Interviewer: One aspartate on a target helix has four binder side chains gathered around it. The target is a bacterial DNA starvation/stationary phase protection protein, and the binder is a nanobody.

The target sequence is MTKSPGNNISKKELNTPTDLDPKDVQKVAKALNPLVADLIALWVKTKNYHWHMSGRNFRDYHLMLDDQSEELIATVDPLAERVRKLGAKTITSIGQIAKLQKVQDNDNAQVHPRDMLLDLMEENKKMAHNLREAHSVCEEADDIGGASLLEDYINATERRTWFLFEATRELE

The starting nanobody is EVQLVESGGGLVQAGGSLRLSCVASGITDNLLLAAWYRQPPGNERDWVATISDGEPDYADSVKGRFTVSRDNAKNTLYLQMNSLEPEDTATYYCWDIKRNIWGQGTLVTVSS

What does that site look like?

Designer: The aspartate is Asp115. It takes hydrogen bonds from the binder's Tyr37 and Thr50 and lies against its Trp95 and Ile97. The same helix presents Leu118, Asp119 and Glu122, and the loop before it supplies Val111 and His112. Numbering runs sequentially along each chain, with no antibody scheme. All structures and binding effects here are computed, and none is measured. Each round mutates the template, meaning the best design so far.

Interviewer: Start with Lys98Arg. This binder lysine in CDR3 rests on the target's Glu122, with a backbone hydrogen bond to Lys126.

Designer: The calculation rates it about the same, so the template stays. Arginine keeps the Glu122 contact but loses the bond to Lys126. The binder's Glu55 gains a backbone hydrogen bond to Glu170, while its Asn100 loses one to the backbone of Asp105. The changes may simply cancel.

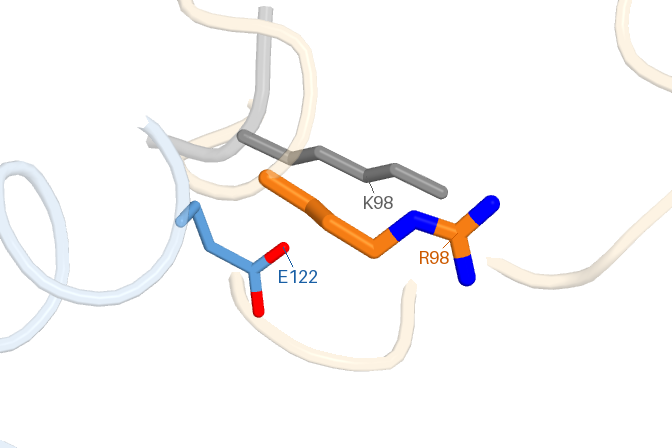
Lys98Arg beside Glu122, with the old side chain gray, the new one orange and target residues blue. Throughout, dashed lines are the polar contacts of just the one model drawn; the text goes by what most predictions agree on, which may be fewer bonds.

Interviewer: What about Ile97Glu? The isoleucine, also in CDR3, lies against the target's Asp115 and Asp119.

Designer: It is a far poorer predicted binder, with no reliable placement on the target. Glutamate probably brings a negative charge between two aspartates, where all three would repel.

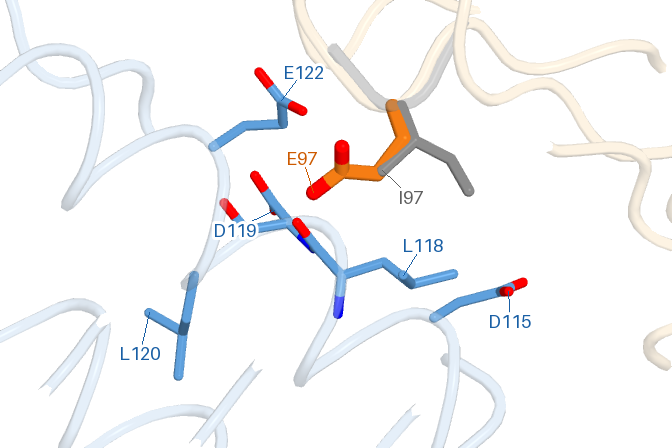
Ile97Glu overlaid on the template's pose, with the target's Asp115, Leu118, Asp119 and Glu122.

Interviewer: In CDR2, Thr50 both touches Asp115 and hydrogen-bonds to it. How does Thr50Ile fare?

Designer: The calculation strongly disfavors it and settles on no trustworthy complex. Isoleucine keeps the branched shape but is larger and has no hydroxyl, so it may crowd the aspartate while depriving it of a partner.

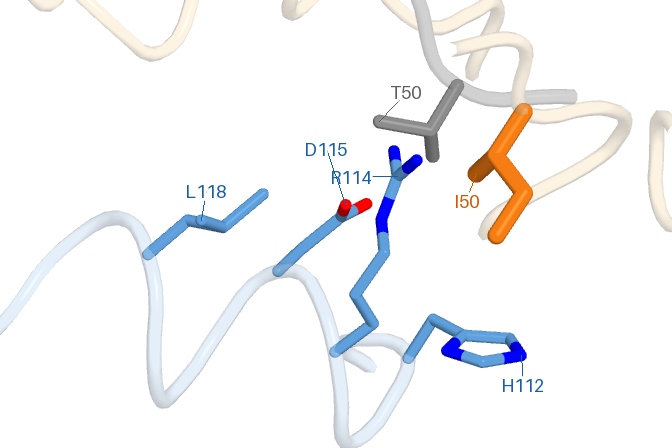
Thr50Ile with the target's His112, Arg114, Asp115 and Leu118.

Interviewer: Trp95, in CDR3, covers the target's Val111 and Asp115. What happens with Trp95Ile?

Designer: That gives a much poorer predicted binder, whose position is uncertain. Isoleucine is hydrophobic too, but presumably cannot fill the space of a broad, flat indole ring.

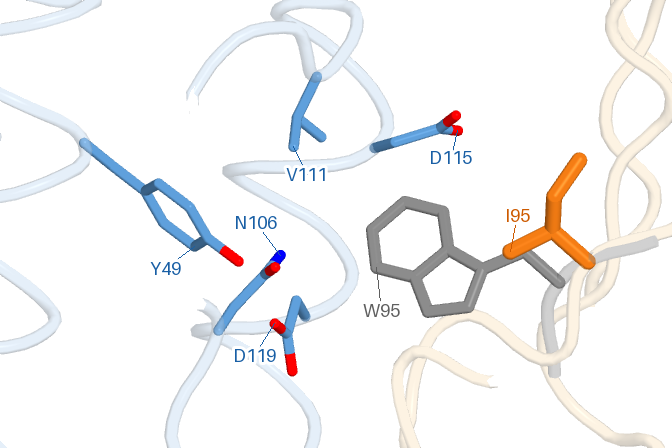
Trp95Ile near the target's Asn106, Val111, Asp115 and Asp119.

Interviewer: And Trp95Asn, replacing that same ring over Val111 and Asp115?

Designer: It is heavily disfavored by the calculation, again without a dependable arrangement. Both a nonpolar and a polar replacement fall short, which suggests that the size and shape of tryptophan matter.

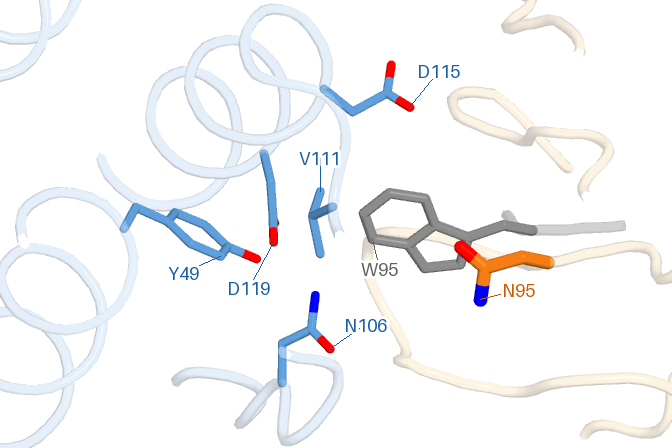
Trp95Asn near the target's Asn106, Val111, Asp115 and Asp119.

Interviewer: Ala35, in the binder's CDR1, only grazes Asp115. What does Ala35Val do?

Designer: It makes a far poorer predicted binder, and the model cannot dock it convincingly. So light a contact explains little, but there may be no room for two more methyl groups, either against the target or among the binder's own side chains.

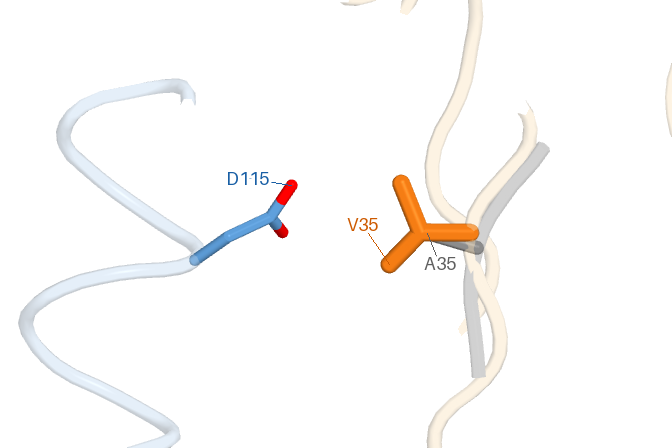
Ala35Val beside the target's Asp115.

Interviewer: Ala35Trp changes the same alanine at the edge of Asp115. How does it compare?

Designer: The calculation disfavors this strongly as well, and no credible complex emerges. That fits a cramped position, where a faint contact need not mean there is space to fill.

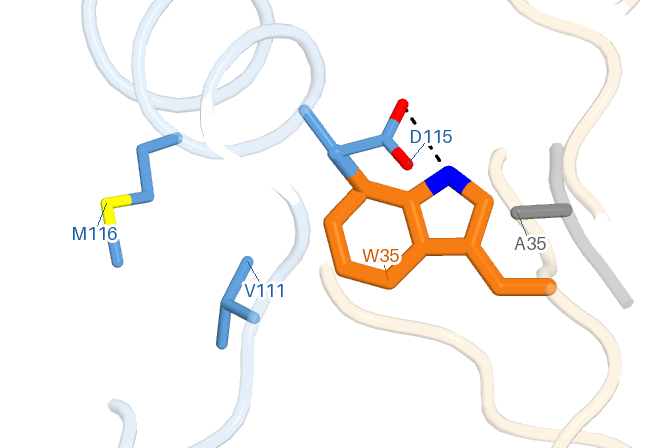
Ala35Trp with the target's Val111, Asp115 and Met116.

Interviewer: Take Thr50Ser, back at the threonine that bonds to Asp115 and sits against it.

Designer: Serine is a poorer predicted binder. The hydrogen bond survives, but the packing against Asp115 goes, as does the bond from the binder's Asn100 to the Asp105 backbone. Set beside the isoleucine result, this suggests that the hydroxyl is central and that threonine's methyl adds a useful fit.

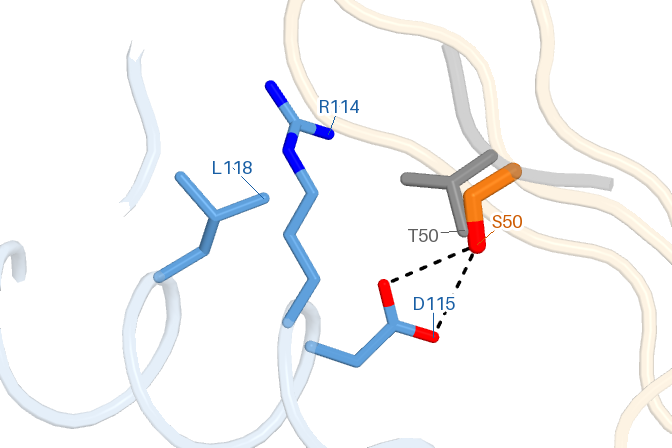
Thr50Ser with the target's Arg114, Asp115 and Leu118.

Interviewer: Ser52, in CDR2, just brushes the target's Arg114. What comes of Ser52Phe?

Designer: It is favored by the calculation and becomes the template. The ring settles on the target's Leu118 and Met121. Covering this hydrophobic patch on an otherwise highly charged helix, which serine does not reach, is the likely benefit.

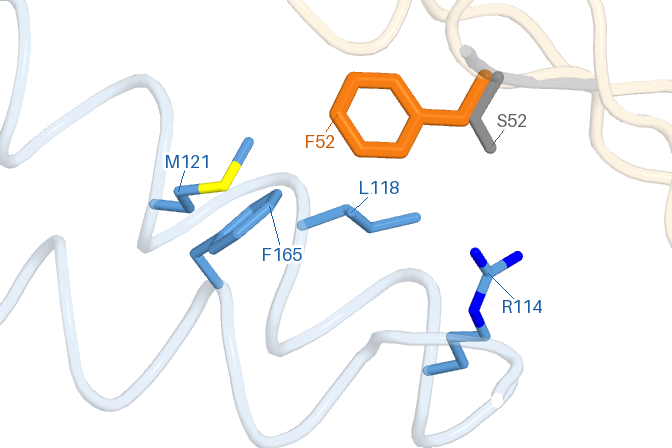
Ser52Phe with the target's Arg114, Leu118, Met121 and Phe165.

Interviewer: With Phe52 in place, consider Asp57Tyr. This CDR2 aspartate sits close to the target's Glu170, another negative charge.

Designer: The result is a poorer predicted binder. Tyrosine removes the like-charge pairing and lies against Arg114 and Glu170, so the contacts do not explain the decline. Possibly the aspartate's attraction to the positive Arg114 offsets its repulsion from Glu170.

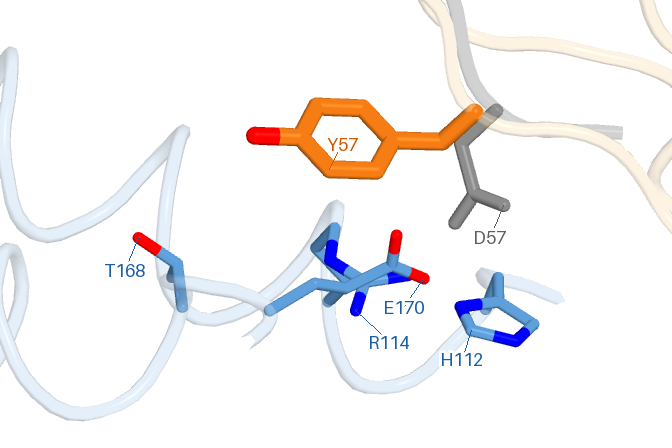
Asp57Tyr with the target's His112, Arg114, Thr168 and Glu170.

Interviewer: Leu33, in CDR1, contacts the target's Leu118 and Glu122. How about Leu33Lys?

Designer: The calculation disfavors it. Lysine forms a salt bridge with Glu122, but gives up Leu118 and comes near the target's positive Lys125. The binder's Ile97 also loses touch with Asp115. The new ion pair apparently does not repay the lost packing.

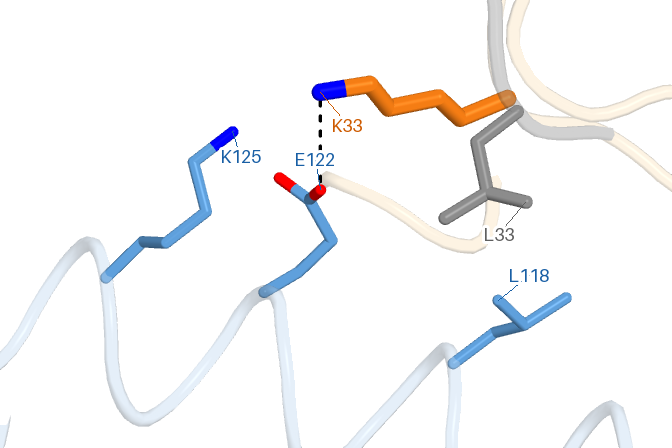
Leu33Lys with the target's Leu118, Glu122 and Lys125.

Interviewer: Asp57Arg reverses the charge of the aspartate near Glu170. What is the outcome?

Designer: It is neither a better nor a poorer predicted binder, and is not kept. Arginine makes a salt bridge with Glu170, but also lies against the like-charged Arg114, while the binder's Tyr37 picks up Val111. With both charges nearby, either sign probably meets one attraction and one repulsion, whereas neutral tyrosine has no ion pair available.

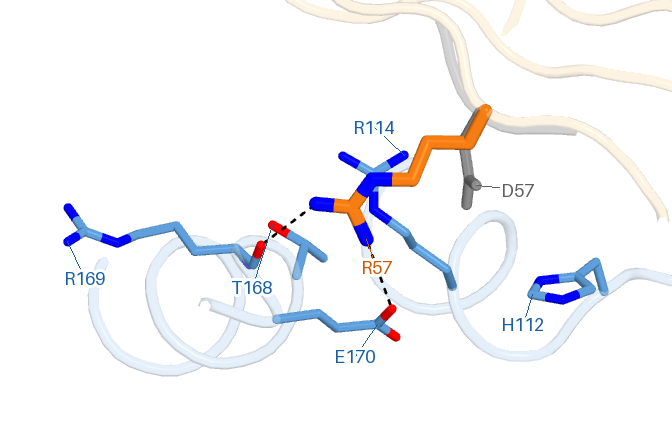
Asp57Arg with the target's His112, Arg114, Arg169 and Glu170.

Interviewer: And Leu33Asn, at the leucine that spans Leu118 and Glu122?

Designer: This variant is disfavored by the calculation. Asparagine hydrogen-bonds to Glu122, and Tyr37 gains contact with Val111, but position 33 leaves Leu118 and Ile97 again comes off Asp115. Both polar replacements share those losses, so leucine's hydrophobic fit seems worth more than a bond to the glutamate.

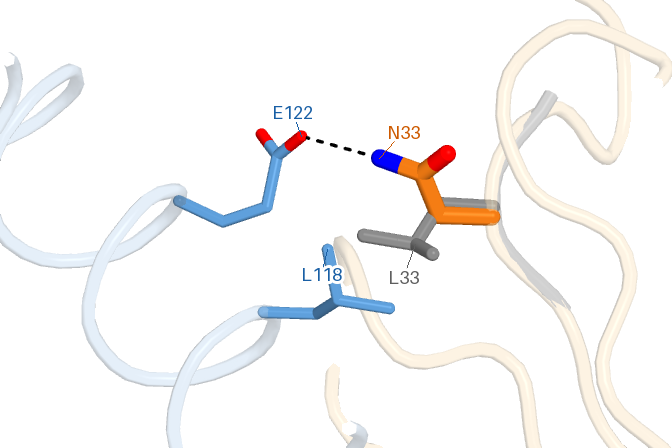
Leu33Asn with the target's Leu118 and Glu122.

Interviewer: What does Thr50Asp do to the threonine that touches and bonds to Asp115?

Designer: It yields a much poorer predicted binder that cannot be placed with confidence. A hydrogen-bond donor becomes a carboxylate facing another carboxylate, which should repel. Of the three replacements, only serine keeps a hydroxyl, and it suffers least.

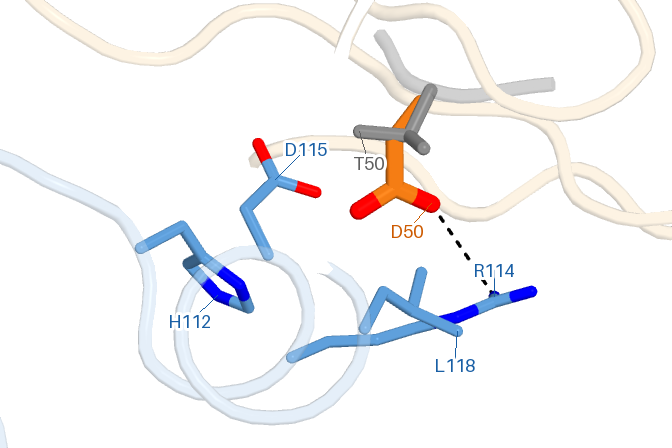
Thr50Asp with the target's His112, Arg114, Asp115 and Leu118.

Interviewer: Now Lys98Arg on the Phe52 template, where the lysine rests on Glu122. What happens?

Designer: Here it is strongly favored by the calculation and becomes the template. Arginine forms salt bridges with the target's Asp119 and Glu123 and lies along Glu122 and Glu123, although the positive Lys45 and Lys126 are close. The binder's Leu32 and Phe52 gain contact with Glu122, Leu33 shifts from Glu122 to Asp119, and Asn100 loses a bond to the Gln104 backbone.

The same mutation is neutral with Ser52, so its benefit depends on the background. Perhaps Phe52 seats the binder so that arginine's broad guanidinium group can engage both acids.

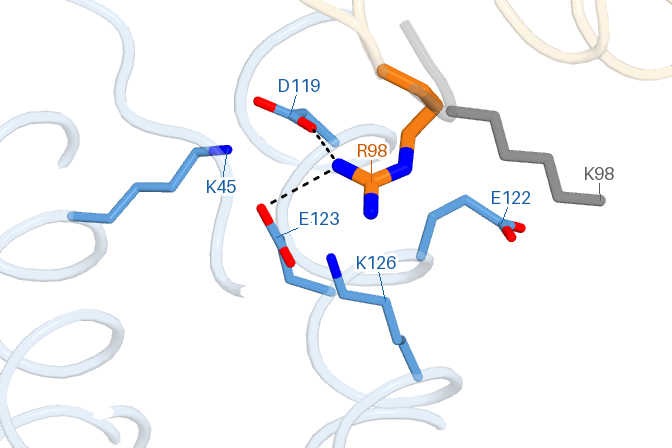
Lys98Arg with the target's Lys45, Asp119, Glu122, Glu123 and Lys126.

Interviewer: Phe52 now touches Leu118, Met121 and Glu122. How does Phe52Leu fare?

Designer: Leucine is a far poorer predicted binder. It only skims Arg114 and Leu118, and several shifts from the previous round reverse. Leu32 leaves Glu122, Leu33 moves back from Asp119 to Glu122, and Asn100 regains its bond to Gln104. Arg98 also gains a backbone bond to Lys126, and Trp95 loses the target's Asn106. Hydrophobicity alone seems insufficient, since neither leucine nor serine has the ring's reach to Met121.

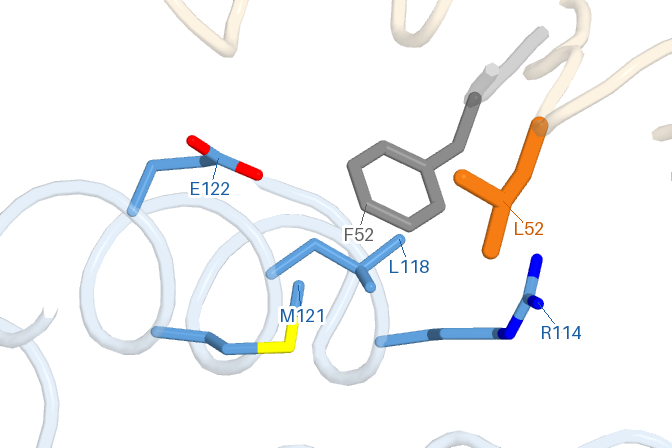
Phe52Leu with the target's Arg114, Leu118, Met121 and Glu122.

Interviewer: Which design comes out best overall?

Designer: Ser52Phe/Lys98Arg is a far better predicted binder than the start, and its interface is modelled with confidence.

Its sequence is EVQLVESGGGLVQAGGSLRLSCVASGITDNLLLAAWYRQPPGNERDWVATIFDGEPDYADSVKGRFTVSRDNAKNTLYLQMNSLEPEDTATYYCWDIRRNIWGQGTLVTVSS

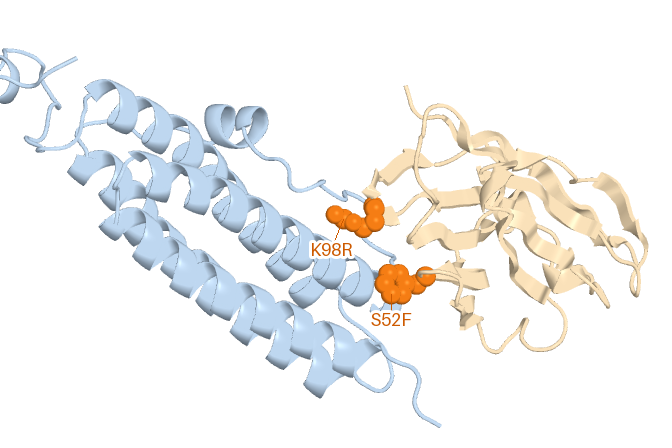
The whole final complex, with the target pale blue, the binder pale orange and the changed side chains, Phe52 and Arg98, as orange spheres.

Interviewer: What does this target want from a binder?

Designer: The predictions favor a close fit around the target's Asp115, with threonine's hydroxyl and methyl at binder position 50, uncharged Ile97 alongside and a small alanine at 35. They favor a large tryptophan at 95 over the target's Val111. The framework's Tyr37 and Trp47 also contact the target, though neither is varied.

Along the helix, they favor leucine at 33 against Leu118 and phenylalanine at 52 across Leu118 and Met121. With that ring present, they favor arginine at 98, paired with Asp119 and Glu123. Position 57, between Arg114 and Glu170, does about equally well with aspartate or arginine, and less well with tyrosine.

They disfavor acids facing Asp115, extra bulk at 35, smaller side chains at 52 or 95, and giving up the packing on Leu118 for a polar bond to Glu122.